Mutations in a minibinder against a Rugosimonospora extradiol dioxygenase

The target was an extradiol dioxygenase from Rugosimonospora.

Target sequence: MVDLKLYGIRLRVNEPGRPFRFYRDAMGLTSRAGREDEEFALFVDSEGTGVELVSHREDRQDAAQGRPADHTTLIFDTTNVHDKLSALREWGAEVVDEPTDIVPLGVRIARLRDPAGNLIELRQKLT

Starting binder sequence: DVTVKLTNDGGKTKLSGDLSELVDQLDEDALYQIARFWYYFSKQKGKNYSAKVSLRTDDDGRELKVHLKNLDSDDSASFTVRRDLIR

The predicted pose of the binder on its target:
Amino acid sequence: MVDLKLYGIRLRVNEPGRPFRFYRDAMGLTSRAGREDEEFALFVDSEGTGVELVSHREDRQDAAQGRPADHTTLIFDTTNVHDKLSALREWGAEVVDEPTDIVPLGVRIARLRDPAGNLIELRQKLT
Amino acid sequence: DVTVKLTNDGGKTKLSGDLSELVDQLDEDALYQIARFWYYFSKQKGKNYSAKVSLRTDDDGRELKVHLKNLDSDDSASFTVRRDLIR
Repeated sequence: MVDLKLYGIRLRVNEPGRPFRFYRDAMGLTSRAGREDEEFALFVDSEGTGVELVSHREDRQDAAQGRPADHTTLIFDTTNVHDKLSALREWGAEVVDEPTDIVPLGVRIARLRDPAGNLIELRQKLT
Repeated sequence: DVTVKLTNDGGKTKLSGDLSELVDQLDEDALYQIARFWYYFSKQKGKNYSAKVSLRTDDDGRELKVHLKNLDSDDSASFTVRRDLIR
């Protein structure tokens, strides 16, 4: 039984407005949260798959941005972040953030890189 | 307006301020989105943020805005929870 569910992706963008309007108006995704001038926005498709946009104010200059592997994060839900992370470590995953509990909001989150350096986020609801 | 301070301490999120009233006014999805917003900005690259959470009510309804300010740079971020996610 697979205990991973792909929630969606998070895209790091250089500015809020143009990428927001692209996904809302050209791609036709439903805006779920965030305004077009804010640093975090959430879109969903018709099945509920998420596309998140994030930007940092310090990245808005024409200076070099992060590496391509740092621009996209795959986001998975799992029933046990600790167990999944331990297993992935044995397969060459690099832990970026050890599991963190946000207790008042009922969530546990960790981040890692796959062997190719792509960012992955694992999420667990703490029921 | 409600102001809370979110910090990362030993792998746990620590909140200062009274969140009980805010938590009661949001559905589970809104809380989850706020948690992920905060986590992404506060844990990325070891950055620390303080947070201000504002609830605004006008003729169009209620909006909740989370504003994060980086404690170590001039970076900041905000995220507005849509009215249909506020009770």

All structures and binding effects here were computed, not measured, and the predictions may be mistaken.

Step 1. The F41->V, L85->Q variant of the binder was predicted to lose affinity. F41, on the binder's second helix, had rested against target H56, while L85, in a loop, only grazed target R32. The variant could not be placed reliably on the target, so its contacts were unknown. Valine may have been too short to reach the histidine. Neither mutation was kept.

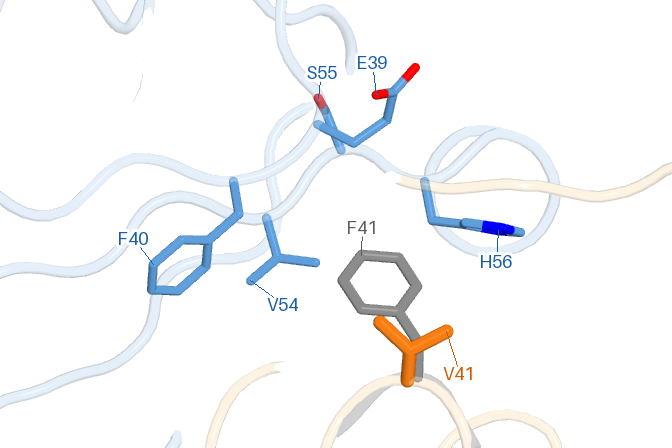
F41->V near target V54 and H56, with the old side chain in gray, the new one in orange and target residues in blue. Only one of the repeated predictions is pictured each time, with dashes for its possible hydrogen bonds; some don't hold up in repeat predictions, and the text doesn't count them.

Step 2. According to the prediction, the K47->N, F79->D variant bound far worse than the best design so far, still the starting one. Loop residue K47 had formed a salt bridge with target E58, and F79, on the fifth strand, had lain against target A33 and F40. No dependable complex emerged. Burying a charged aspartate against that nonpolar patch was a likely cost, and the pair was dropped.

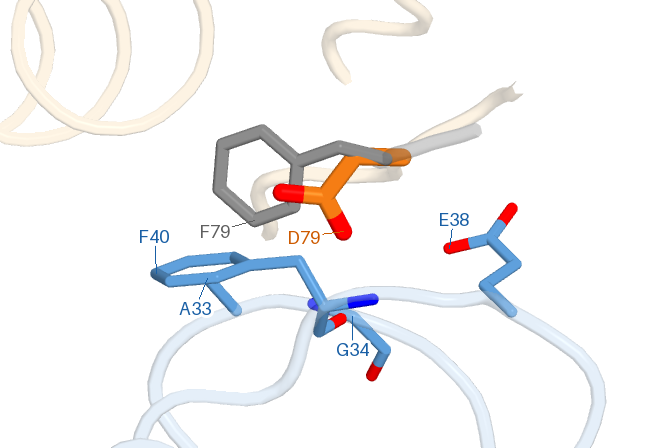
F79->D beside target A33 and F40.

Step 3. Carrying N8->S and K47->H, the modelled complex appeared about as stable as that of the best design so far. Position 8, on the first strand, made no lasting target contact with either side chain. H47 gave up the salt bridge to target E58, while binder Y40 and K43 gained contacts with target H56 and T100, respectively. The bridge therefore seemed dispensable, pointing to F79->D as the larger problem in step 2. The mutations were not retained.

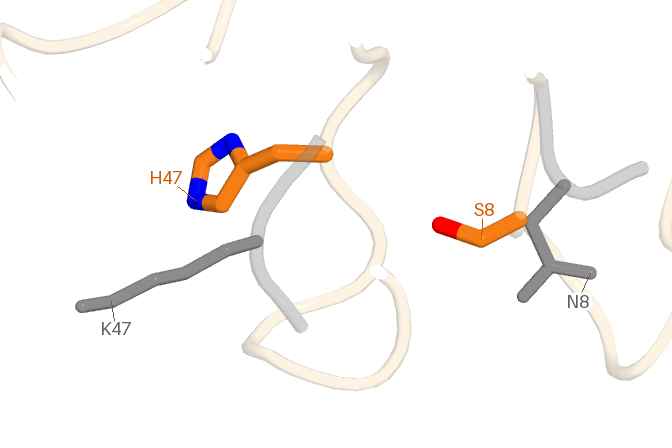
K47->H and N8->S, with the old binder laid onto the new pose and no target residue near enough to draw.

Step 4. For R36->P with F37->Q, the model expected binding to fall. Both sat in the second helix, where R36 had paired with target E52, close to the like charges of target R10 and R123, and F37 had touched target F40. The variant's position was uncertain. Proline tends to break helices and glutamine removed an aromatic contact, so either could have been responsible. Both were discarded.

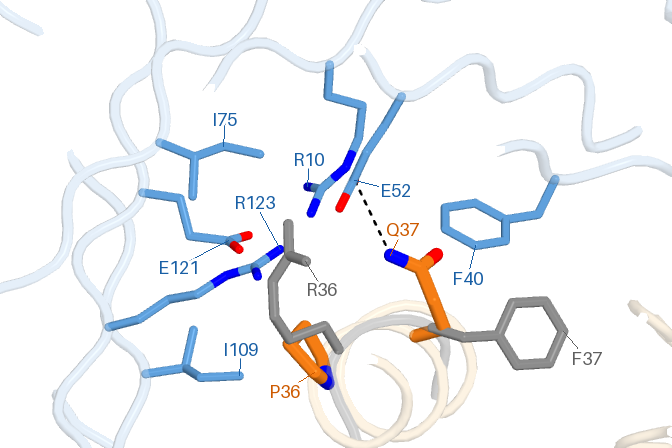
R36->P and F37->Q among target R10, F40, E52 and R123.

Step 5. Applied to the best design so far, F37->Y and K45->L strongly disfavored binding in the prediction. K45, further along the second helix, had no consistent target contact, whereas F37 met target F40. With no trustworthy structure to inspect, one possibility was that tyrosine's hydroxyl, like glutamine's amide before it, suited this nonpolar spot poorly. The design stayed unchanged.

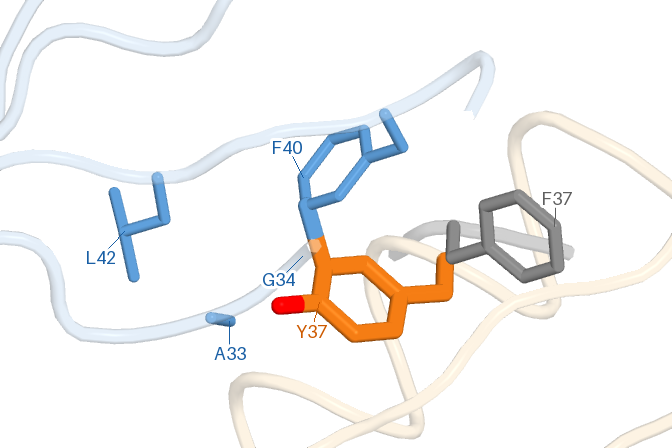
F37->Y near target A33, F40 and L42.

Step 6. Once A77->S and S78->T were made, the binder was expected to grip about as tightly as the best design so far. On the fifth strand, S77 replaced alanine's packing against target E39 with a hydrogen bond. T78, however, only brushed target E38 and E39, to which serine had been hydrogen-bonded. Binder K43 also gained a salt bridge to target D97. Gains and losses seemed to cancel, and the pair was not adopted.

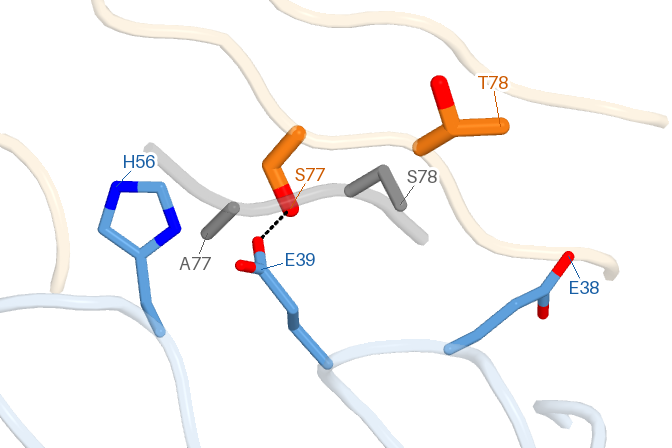
A77->S and S78->T alongside target E38 and E39.

Step 7. The T80->R, L85->Q variant was predicted to keep its affinity. R80, on the fifth strand, preserved threonine's backbone hydrogen bonds to target G34 and E38. Its side chain formed a salt bridge with E38 but lay near the positive target R35, perhaps offsetting the gain. Q85 skimmed target R32 as leucine had, and its apparent harmlessness cast suspicion on F41->V in step 1. Neither mutation was carried forward.

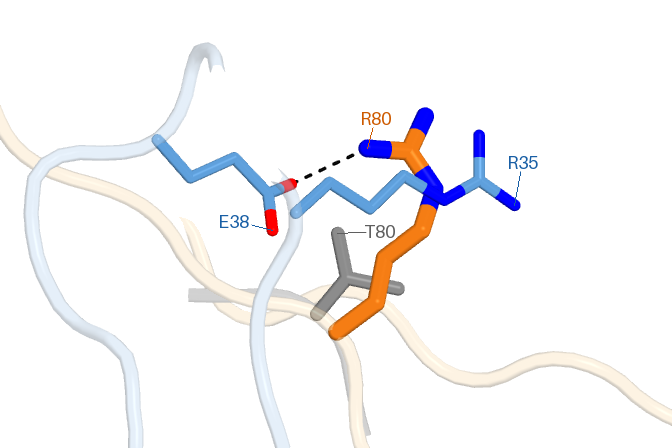
T80->R with target R35 and E38.

Step 8. According to the prediction, the R56->M, D75->E variant bound worse than the best design so far. Binder R56, on the third strand, had made no persistent contact. Loop residue D75 had hydrogen-bonded to target H56 while sitting near the like-charged target E58. The longer glutamate may have spoiled that geometry, but the variant gave no reliable pose to check, and it was set aside.

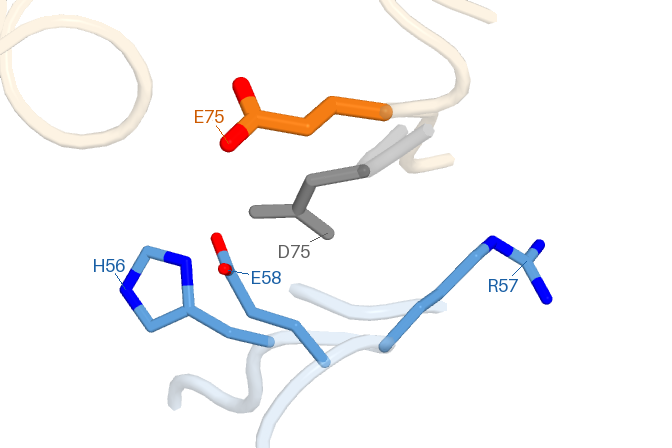
D75->E near target H56, R57 and E58, with the variant laid onto the earlier design's pose.

Step 9. Carrying F79->L and T80->A, the predicted complex appeared less stable than that of the best design so far. These strand neighbors had covered target A33 and F40 through F79, and target G34, R35 and E38 through T80. Their new contacts could not be established. Branched leucine may have fitted the patch poorly, and alanine had no polar group to offer E38. Both were rejected.

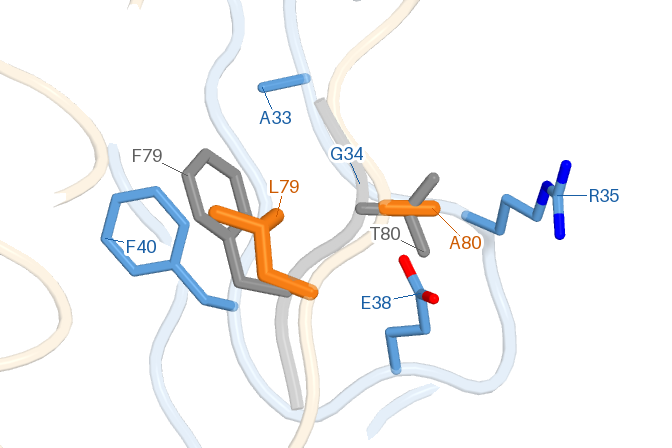
F79->L and T80->A facing target A33, R35, E38 and F40.

Step 10. For A35->V with F41->H, the model expected binding to fall. In the second helix, A35 had nestled against target L105 and V107, and F41 against target H56. The model did not settle on a binding mode. Valine could have crowded a snug site and is a poorer helix former, while histidine offered a smaller, more polar ring. Neither was kept.

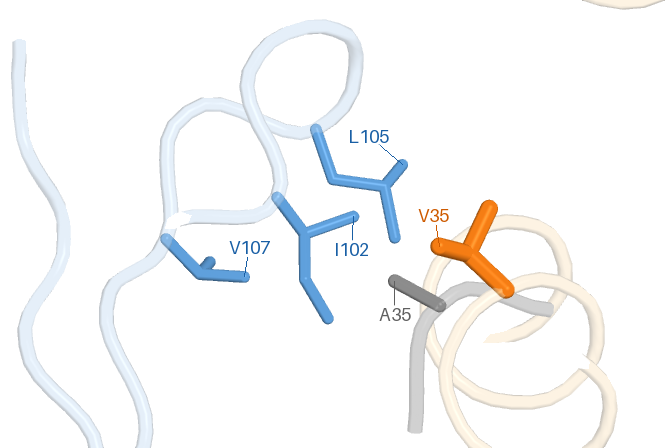
A35->V among target I102, L105 and V107.

Step 11. Applied to the best design so far, S76->Y and S78->Y were predicted to disfavor binding. On the fifth strand, S76 had lightly touched target E39, and S78 had hydrogen-bonded to target E38 and E39, partly through the backbone. The variant's placement was unresolved. Large rings may have obstructed the strand's close approach to this target loop, and the serines stayed.

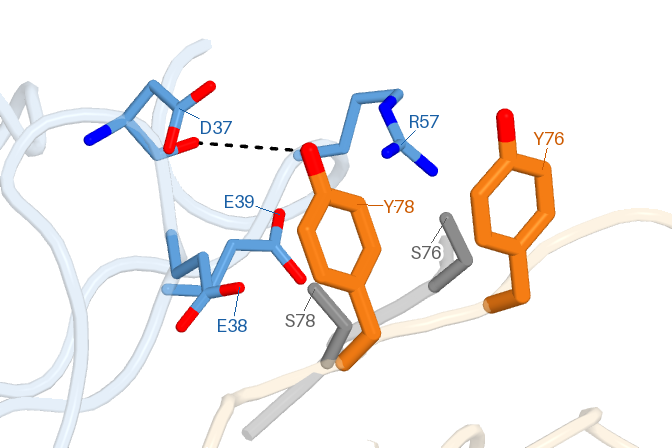
S76->Y and S78->Y near target D37, E38 and E39.

Step 12. Once E63->W and K65->A were made, the binder was expected to grip more loosely than the best design so far. On the fourth strand, E63 had formed a salt bridge with target R35, and K65 had just reached target E38. No credible pose was found. Removing charges that complemented this loop was a plausible cause, and the pair was dropped.

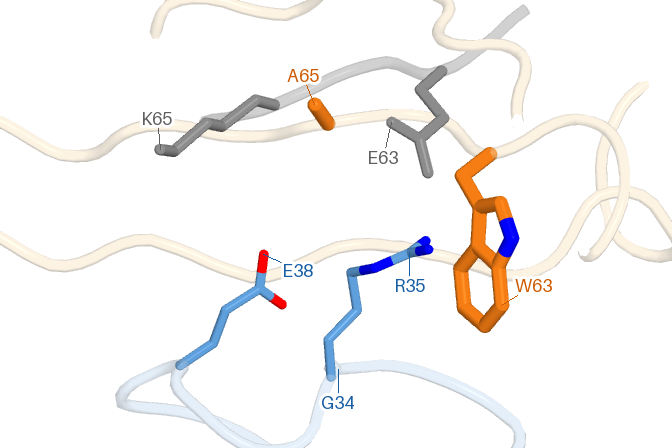
E63->W and K65->A near target R35 and E38.

Step 13. The L19->I, T80->N variant was predicted to lose a great deal of affinity. L19, in the first helix, had only marginal contact with target P104, while T80 held target G34 and E38. The new arrangement was uncertain. Asparagine favors strands less than threonine or arginine does and may have loosened the backbone pairing, though isoleucine could also have disturbed the binder's fold. Both were discarded.

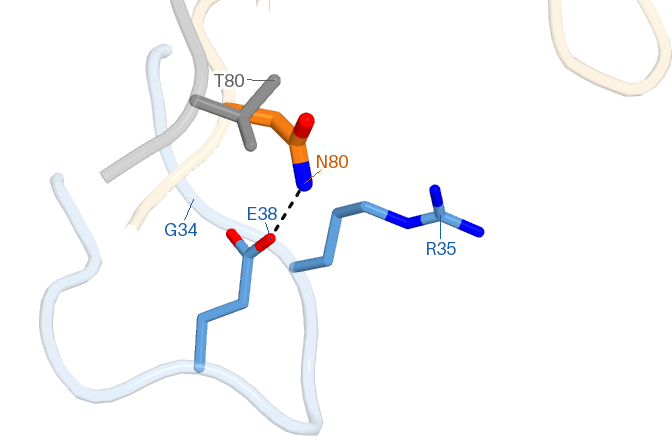
T80->N beside target G34, R35 and E38.

Step 14. According to the prediction, the K45->Y, F79->M variant bound far better than the best design so far, and it took that design's place. Y45, like lysine, made no regular target contact. M79 lay against target A33 and F40, as phenylalanine had. Elsewhere, binder L19 engaged target P104 and binder Y40 engaged target H56, while binder L15 and W38 lost contacts. Flexible, unbranched methionine may have fitted better than phenylalanine, leucine or aspartate, but the contacts did not explain so large a gain or show which mutation produced it.

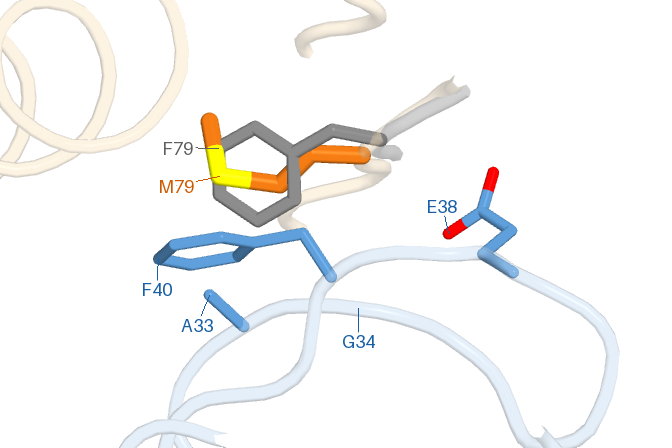
F79->M against target A33 and F40.

Step 15. Carrying E28->L and A77->L, the modelled complex appeared far less stable than that of the best design so far. E28, in the second helix, had made a salt bridge with target K125, and A77 had sat against target E39. The variant could not be docked with any certainty. Leucine could not replace the charge pair and may have been too bulky at position 77. Neither mutation was retained.

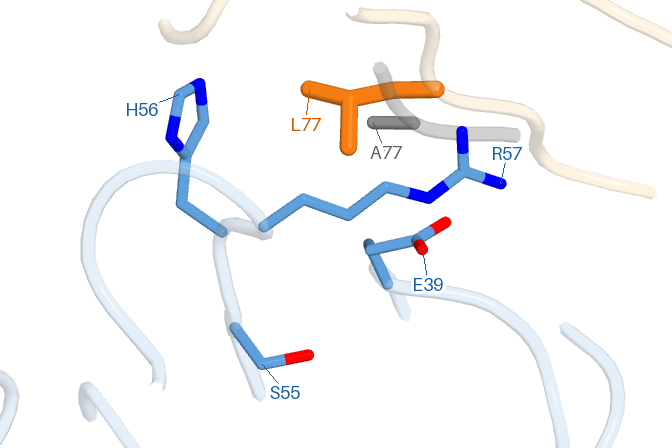
A77->L near target E39, H56 and R57.

Step 16. For V23->A with L31->I, the model expected binding to fall. In the first helix, A23 lost valine's faint contact with target P104. In the second, I31 pressed on target L105, which leucine had only grazed. Binder K43 lost a hydrogen bond to target T100, while binder S78 gained a backbone bond to target E39. These mixed changes gave no clear explanation, and the pair was rejected.

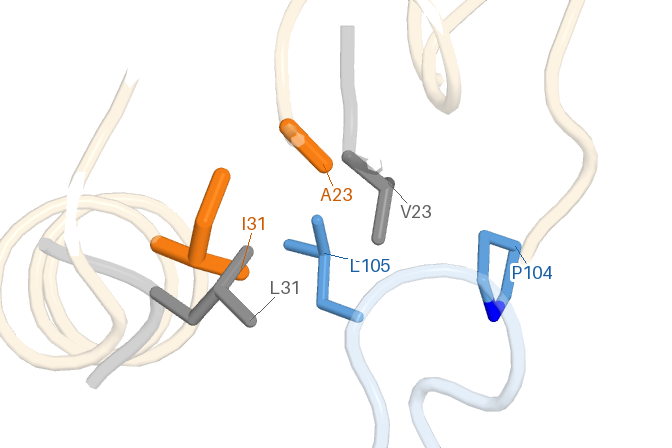
V23->A and L31->I near target P104 and L105.

Step 17. Applied to the best design so far, Q33->L and Y39->E favored binding in the prediction, and both were carried forward. Position 33, in the second helix, touched the target only lightly before and after. Further along, binder E39 kept tyrosine's packing on target I102 and I109 and turned its contact with target R111 into a salt bridge. That pairing plausibly outweighed the nearby negative charge of target E121 and the loss of salt bridges from binder D29 and K43, although L33 may also have contributed.

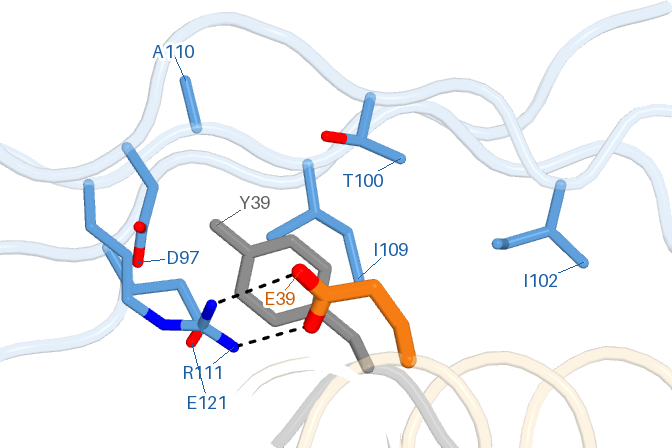
Y39->E among target I102, I109, R111 and E121.

Step 18. Once R36->T and S78->T were made, the binder was expected to grip more tightly than the best design so far, and both were kept. T36 gave up arginine's hydrogen bond to target Y7 and salt bridge to target E52, but still touched target R123 without the charge repulsion. Binder Y32 now packed against target Y7 and left target V107. T78 made the same contacts with target E38 and E39 as serine. Since S78->T had been part of a neutral pair in step 6, relief of repulsion at position 36 seemed the likelier cause.

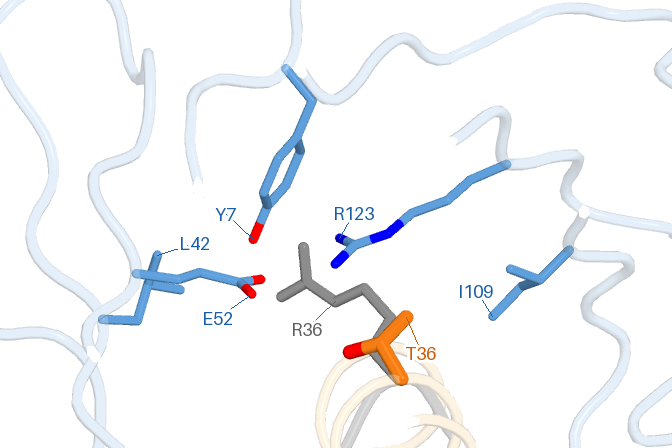
R36->T near target Y7, E52 and R123.

Step 19. The Y40->W, A77->S variant was predicted to lose much of its affinity. Binder Y40, in the second helix, had touched target R10, V54 and H56 and hydrogen-bonded to H56. W40 instead lay against target E39, F40 and V54, while S77 again hydrogen-bonded to target E39. The binder shifted, and its Y32 lost hydrogen bonds to target D77 and R123. As A77->S had seemed tolerable in step 6, the larger tryptophan was the likelier cause. Neither was adopted.

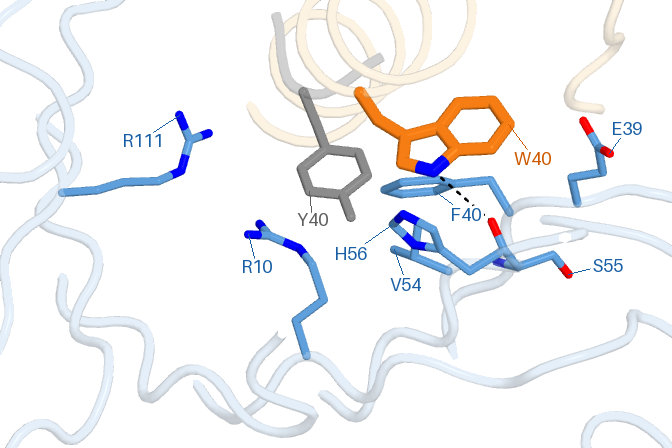
Y40->W among target R10, F40, V54 and H56.

The best design overall came from step 18 and carried Q33->L, R36->T, Y39->E, K45->Y, S78->T and F79->M. It was predicted to bind far better than the starting design, with a confidently modelled interface.

Final binder sequence: DVTVKLTNDGGKTKLSGDLSELVDQLDEDALYLIATFWEYFSKQYGKNYSAKVSLRTDDDGRELKVHLKNLDSDDSATMTVRRDLIR

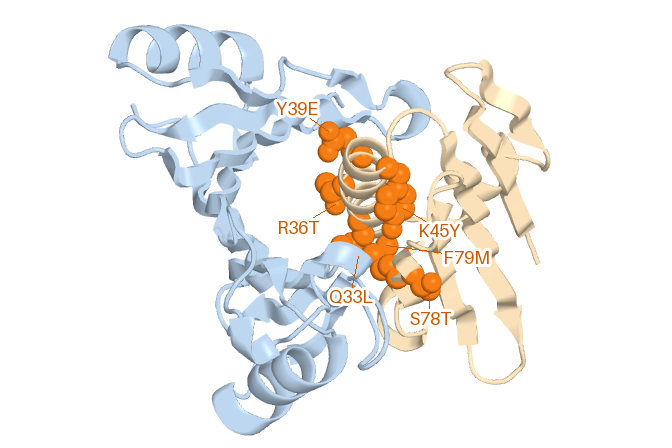
The whole final complex, with the target in pale blue, the binder in pale orange and side chains that differ from the start as orange spheres.

The predictions favored an interface carried by the binder's second helix and fifth strand, though paired mutations left each position's preference an inference. On the helix, Y32 bonded to target D77 and R123, and I34 and a small A35 covered the nonpolar surface around target L105. Position 36 appeared to suit a small neutral residue beside target R123, and position 39 an acid facing target R111. F37 on target F40, together with Y40 and F41 around target V54 and H56, supplied aromatic packing.

On the strand, the predictions favored small residues at 77 and 78 beside target E38 and E39, and flexible, nonpolar methionine at 79 over target A33 and F40. Position 80 suited threonine or arginine, both of which preserved backbone bonds to target G34 and E38. Mutations to avoid, judging by the variants predicted to bind less well, were proline in the helix, polar groups at 37, aspartate or leucine at 79, smaller residues at 41, alanine or asparagine at 80, and added bulk at 35, 40 or 76 to 78.